The surface covered by this nanobody lay across helices and adjoining loops of a STAS domain-containing protein from Chloroflexota. It combined a hydrophobic patch of methionine, leucine and valine with serines and several charged side chains. The structures and effects described here were predicted by a structural model and, though plausible, have not been verified by experiment.

Target sequence: MDINISQEMGSAPVTVIKVSGQLDGQSYQSLIASAQESMAGGAKNLLLDLSDLTFISSAGLGALHTIALLTRGESVPDLEHSLAALKSVGKPRESGEQKHVKLLNPRPEVVKVLEMVGFSSFFEIYDDRQKALDSFS

Starting nanobody: QLQLVESGGGLVQAGGSMRLSCAASGSISGYVMGWHRQAPGKQRELVAYIYDDATLYDDSVKGRFTISRDNTKNTVYLQMNSLKVEDTAVYYCARFDNRSGGLEPYWGQGTQVTVSS

The predicted pose of the binder on its target:
Amino acid sequence: MDINISQEMGSAPVTVIKVSGQLDGQSYQSLIASAQESMAGGAKNLLLDLSDLTFISSAGLGALHTIALLTRGESVPDLEHSLAALKSVGKPRESGEQKHVKLLNPRPEVVKVLEMVGFSSFFEIYDDRQKALDSFS
Amino acid sequence: QLQLVESGGGLVQAGGSMRLSCAASGSISGYVMGWHRQAPGKQRELVAYIYDDATLYDDSVKGRFTISRDNTKNTVYLQMNSLKVEDTAVYYCARFDNRSGGLEPYWGQGTQVTVSS
């Protein structure tokens, strides 16, 4: 898995974190660390570019959930707590609840996995980079 | 009420294979179906989910276990290969309504899998 981080401007500053390859038990901590490091450096709005993400496991989904909690100022959960969101498949989630972390260009197979665990309602998902950048307020 | 009945569990040596089945009394089409397991003294944990053609695996079973479904038989399968002693648990089938909030999943009664060294 490769991570590429860039700083861009939409309606507000946006840190774009591009994830390439497989997001799984071997790699999920690197993504969390990159998000934490960005936020420690002052980043407020995170856009996760998933266009080159080829695979995501339960640990990878746990990382996405953990990052969302971190952007909301909540305590850093262990992996088991983050995976609890997977046990709530089908439970209602507030659409657009994640104002400070959003997803860009997941491939169709990843979209189905996100739908499976309710993350398609939990996260805002964009298919247009500029619209995603401009969605942060 | 929907009933889920697991079968196929038993005793197997490490490195062996086993196939679990989950027969549902109603339709499974359009639902997230899955397997969880509970080892002695541990909490119930995710093993695998299937929704449409999409699958999700826990990293501990990735590459060794395969979930599949037959909607015409309302049956979900778990093919378990390269079994380890750590895979010893009661395996539970579940059906989730991924569109509804607040509803508990339907659980089966469980089937015991014991992997001996």

Residues were numbered sequentially along each chain, without an antibody scheme. In the starting design, the binder's Val32 in CDR1 and Tyr49, Tyr51 and Leu56 in CDR2 gathered around target Met116. The binder's framework contributed too: Asp59 hydrogen-bonded to target Ser57 and the backbone of Gly25 and Ala59, while Lys62 formed a salt bridge with target Asp24. Each step was made from, and compared with, the reference, meaning the best design so far.

The first step, Leu56→Phe with Asp58→Thr in CDR2, scored far below the starting design. Leu56 had rested against target Ser57, Leu61 and Met116, and Asp58 had hydrogen-bonded to target Ser58. The variant could not be placed reliably on the target. A ring may have crowded the leucine's site, or threonine may have been a poorer partner for the serine.

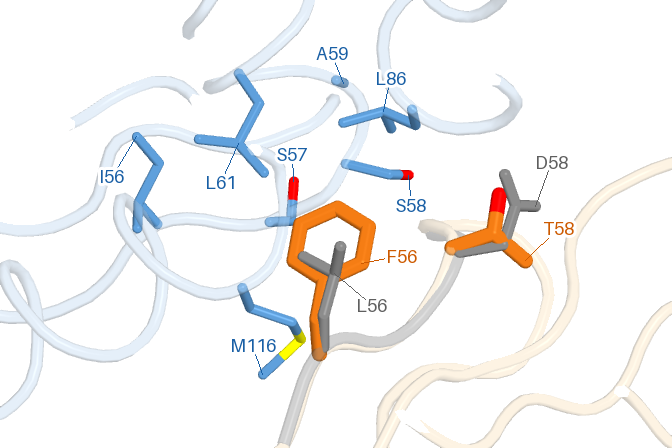
Leu56→Phe and Asp58→Thr are laid onto the earlier pose, with old side chains gray, new ones orange, and target residues, including Ser58, Leu61 and Met116, blue. Each close-up shows one of several predicted models, with close polar atoms joined by dashes; the text goes by what most predictions agree on, which may be fewer bonds.

Asp53→Glu in CDR2 with Arg99→His in CDR3 was predicted to bind worse. The original residues had only brushed target Lys112 and Gly90, respectively, and the variant's position was uncertain. Such marginal contacts did not explain the decline.

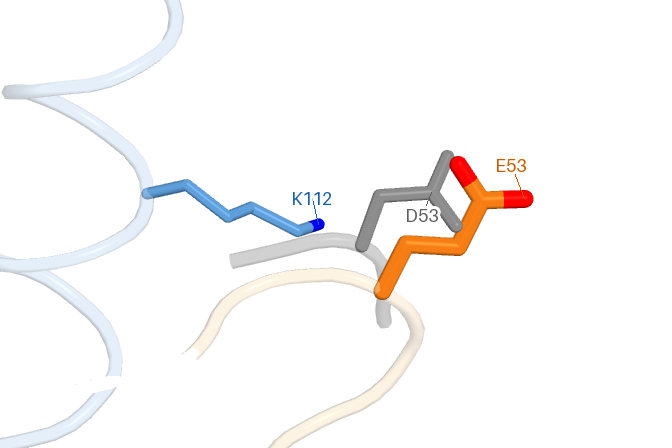
Asp53→Glu is shown beside target Lys112.

Asp52→Thr, alone in CDR2, was expected to reduce affinity greatly. The aspartate had formed a salt bridge with Lys112 on a target helix, and no dependable pose emerged without it. Threonine can hydrogen-bond but carries no charge, so losing the ion pair was a likely cause.

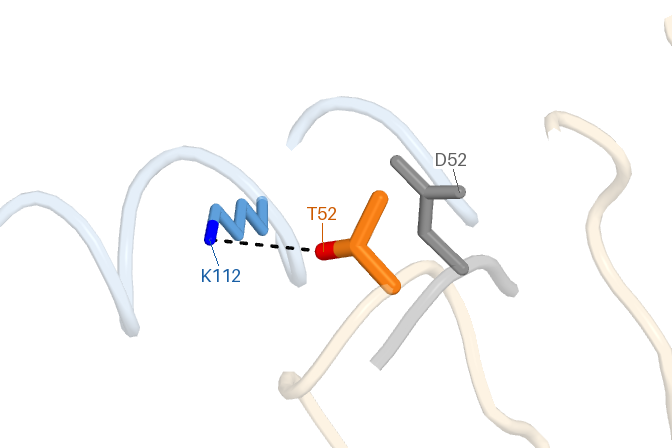
Asp52→Thr is shown with target Lys112.

Tyr57→Ser in CDR2 underperformed badly in silico. Tyr57 had made a backbone-to-backbone hydrogen bond with target Ser58, which serine could in principle also make, yet the variant had no well-defined placement. The aromatic ring may have supported the binder's own structure, holding that stretch of backbone where the target could meet it.

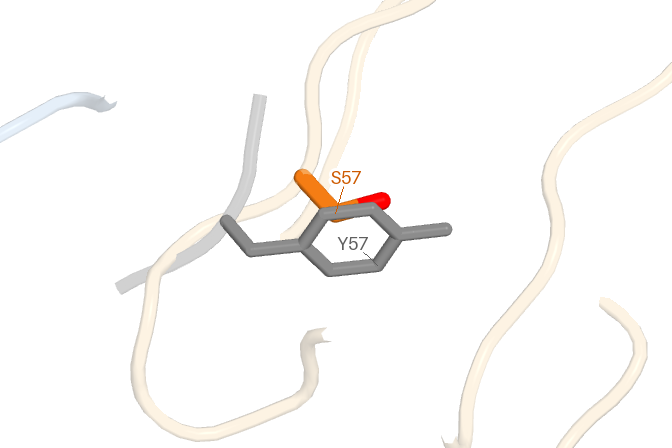
Tyr57→Ser is shown with no target residue near enough to draw.

Tyr57→Phe with Leu103→Arg in CDR3 scored above the starting design, and this variant became the reference. Phe57 kept the backbone bond to target Ser58, consistent with the ring mattering more than its hydroxyl. Binder position 103 had no lasting target contact before or after. The contacts therefore left the gain unexplained, and neither substitution could be credited alone.

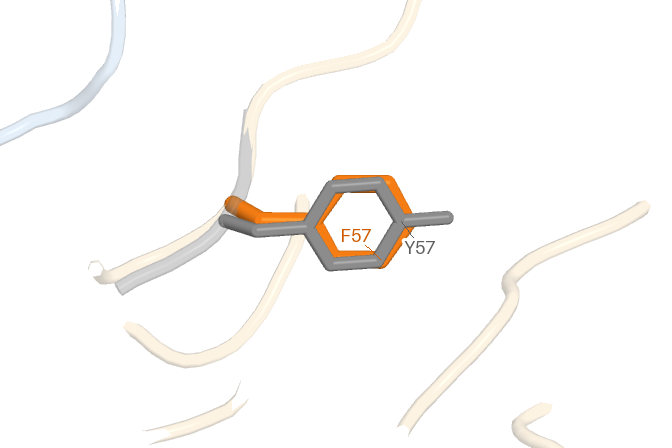
Tyr57→Phe appears without target residues, none being close enough to draw.

Leu56→His with Asp58→Leu was far inferior to the new reference by the score. Histidine brought a polar ring to the site beside target Leu61 and Met116, while leucine's side chain could not replace the hydrogen bond from Asp58 to target Ser58. Either mismatch might have explained why no convincing complex was modelled.

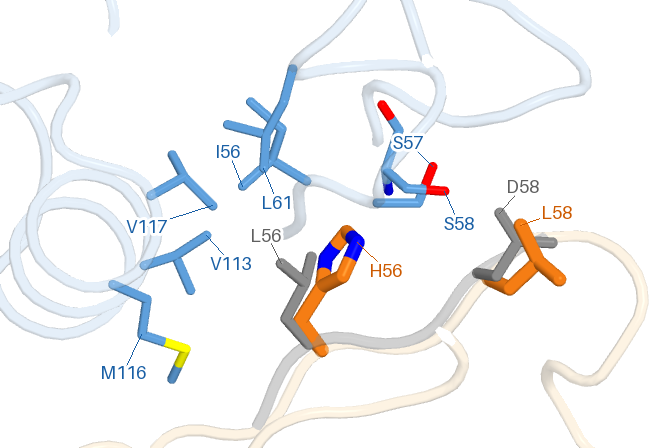
Leu56→His and Asp58→Leu are overlaid on the earlier pose, near target Ser58, Leu61, Val113 and Met116.

Tyr49→Ala with Tyr51→Lys, both in CDR2, scored about level with the reference and was not kept. Tyr49 had packed against target Val89 and Met116, whereas alanine only grazed Met116. Lys51 maintained the tyrosine's contact with Met116, plausibly through its long hydrocarbon stem. The binder also shifted, losing the bridge from Asp52 to target Lys112 and the packing of Phe96 on target Val89. Why these losses cost so little was unclear, but they suggested that the bridge was not essential in every pose, and that Asp52 might also help shape its loop.

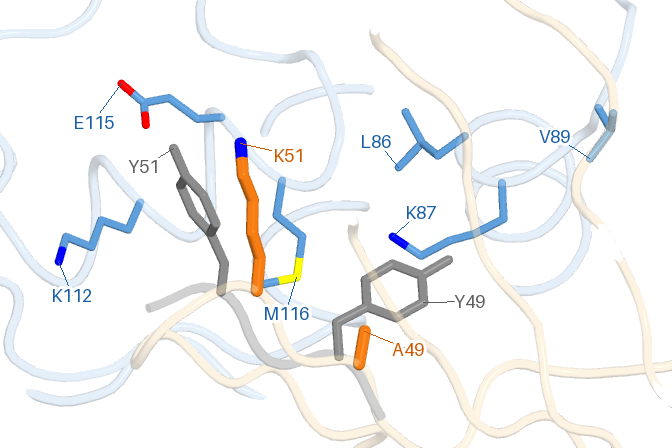
Tyr49→Ala and Tyr51→Lys are shown among target residues including Val89, Lys112, Glu115 and Met116.

Leu56→Asn on its own was predicted to bind much worse. The leucine's packing against target Ser57, Leu61 and Met116 gave way to an unresolved pose. Because asparagine is similar in size but polar, this step pointed to hydrophobic character: burying an amide costs hydrogen bonds to water that a nonpolar patch cannot repay.

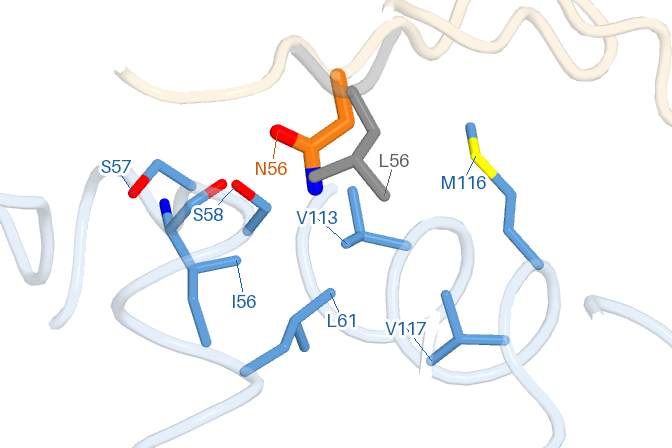
Leu56→Asn is placed on the earlier pose beside target Ser57, Leu61, Val113 and Met116.

Ile50→Trp in CDR2 with Gly102→Arg in CDR3 scored far below the reference. Ile50 had made only glancing contact with target Met116, as had Gly102 with target Gly90, and the variant lacked a trustworthy pose. Those contacts explained little, although the added bulk could have distorted either binder loop.

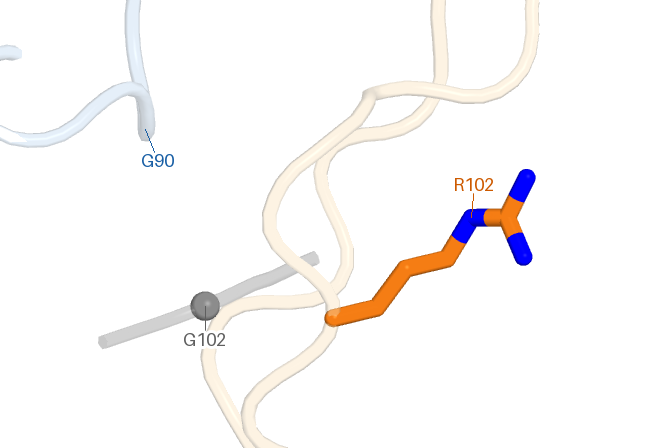
Gly102→Arg is laid onto the earlier pose near target Gly90.

A large drop in affinity was expected from Asp53→Gln with Leu56→Val. In this reference, Asp53 formed a salt bridge with target Lys112 but also sat near the like charge of target Glu109, so removing its charge had mixed implications. Valine is hydrophobic but shorter than leucine, and may have fallen short of target Leu61 and Met116. With paired substitutions and no reliable pose, the cause remained open.

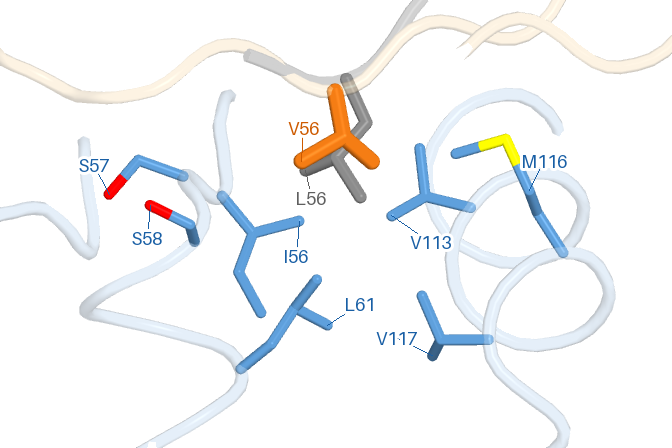
Leu56→Val is shown with target Ser57, Leu61, Val113 and Met116.

Asp97→Glu with Gly102→Val, both in CDR3, left predicted binding essentially unchanged, and the reference stood. Both original residues had skimmed target Gly90. Afterwards, Glu97 had no consistent partner and Val102 just reached target Lys91. This edge of the interface seemed to contribute little either way.

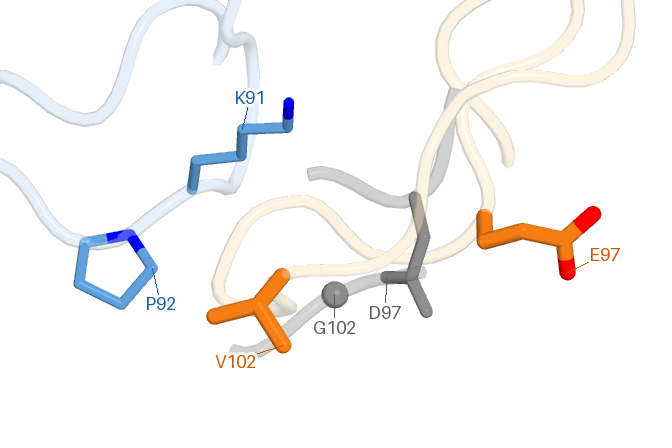
Gly102→Val and Asp97→Glu appear near target Lys91 and Pro92, with the old binder laid onto the new pose.

Leu56→Asn with Gly102→Ser underperformed severely in silico. Leu56 had sat on the hydrophobic patch and Gly102 had scarcely met target Gly90, while the variant found no clear placement. Since the asparagine had already caused a large decline alone, it was probably sufficient here too.

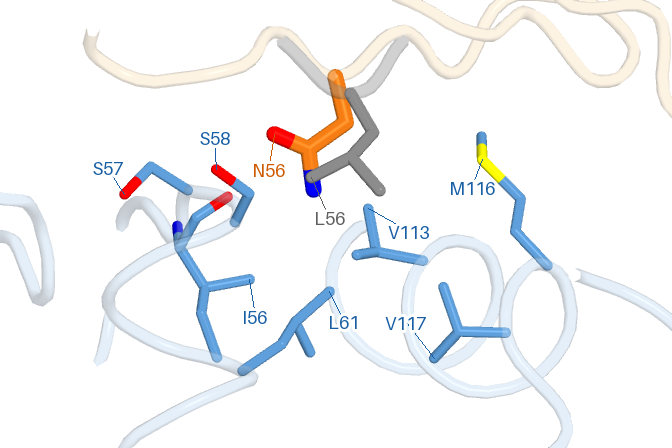
Leu56→Asn is superimposed on the earlier pose, with target Leu61, Val113, Met116 and Val117 nearby.

Asp53→Asn in CDR2 with Phe96→Leu in CDR3 was superior by the score, and both were carried forward. Asn53 made no persistent target contact, giving up the bridge to Lys112 but escaping the like charge of Glu109. Leu96 lightly touched target Gly90, where phenylalanine had packed on target Val89. Elsewhere, Tyr51 gained packing against target Lys112 and Glu115, and Leu56 against target Val113. The benefit may thus have come from CDR2 settling better on that helix, though neither substitution was tested alone.

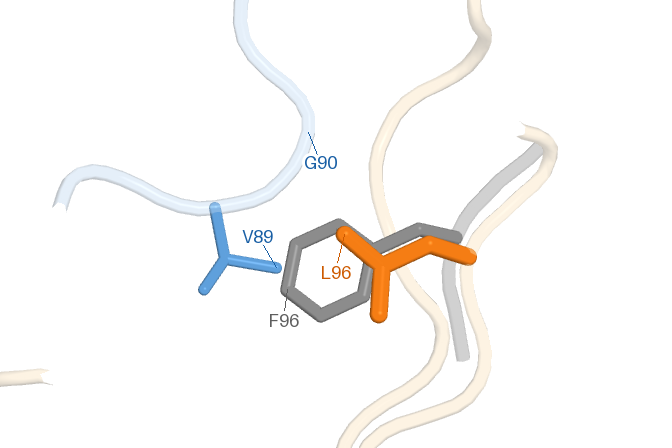
Phe96→Leu is shown beside target Val89 and Gly90.

Thr55→Trp with Phe57→Thr in CDR2 was predicted to bind far worse than the updated reference. Thr55 had lain at the fringe of target Val113 and Met116, and Phe57 had supplied the backbone bond to target Ser58. No secure pose remained. Losing the ring echoed Tyr57→Ser, although the bulky tryptophan could also have interfered.

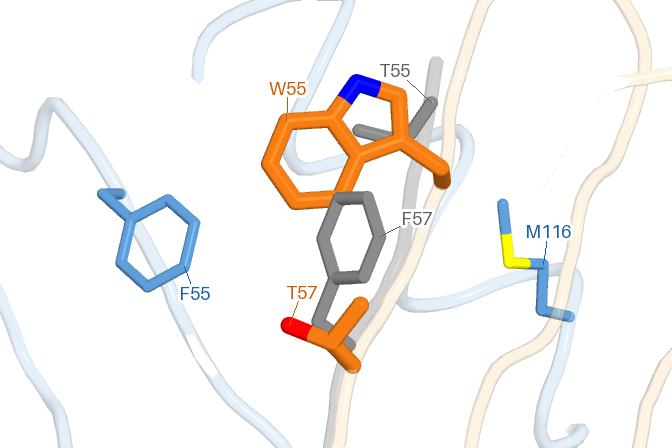
Thr55→Trp and Phe57→Thr are shown with target Phe55 and Met116.

Asn98→Pro in CDR3 was expected to enhance affinity and was retained. Asparagine had packed against target Met116, whereas proline only grazed target Glu115, so direct contact did not account for the gain. Proline restricts backbone motion and may have steadied the loop in a suitable shape.

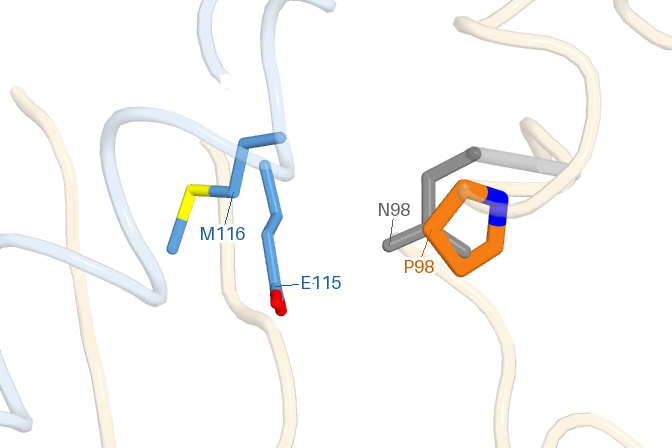
Asn98→Pro is shown near target Glu115 and Met116.

That variant was the best overall, carrying Asp53→Asn, Tyr57→Phe, Phe96→Leu, Asn98→Pro and Leu103→Arg. It scored far above the start, and its interface was predicted with moderate confidence.

Final nanobody: QLQLVESGGGLVQAGGSMRLSCAASGSISGYVMGWHRQAPGKQRELVAYIYDNATLFDDSVKGRFTISRDNTKNTVYLQMNSLKVEDTAVYYCARLDPRSGGREPYWGQGTQVTVSS

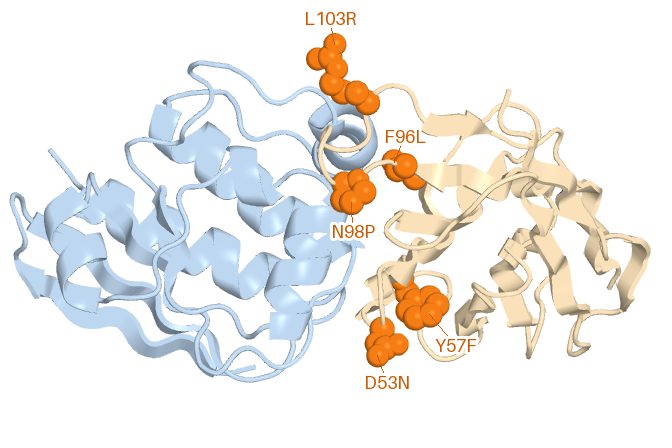
The whole final complex is shown with the target pale blue, the binder pale orange and side chains that differ from the start as orange spheres.

Taken together, the predictions favored a binder anchored through CDR2. They preferred leucine at position 56 against target Leu61 and Val113, aspartate at 52 facing target Lys112, and an aromatic residue at 57, whose backbone met target Ser58. The binder's Asp58, Asp59 and Lys62 supplied polar contacts, though none was varied alone. Its Val32, Tyr49 and Tyr51 covered target Met116, with some latitude at the tyrosines. Gains came with subtler substitutions, including neutral Asn53 paired with Leu96, and Pro98 in CDR3. The predictions argued against polar replacements for Leu56, threonine at 52 and small polar residues at 57. Less certainly, because the substitutions came in pairs, they also disfavored resizing Leu56, replacing Asp58, or introducing tryptophan at 50 or 55.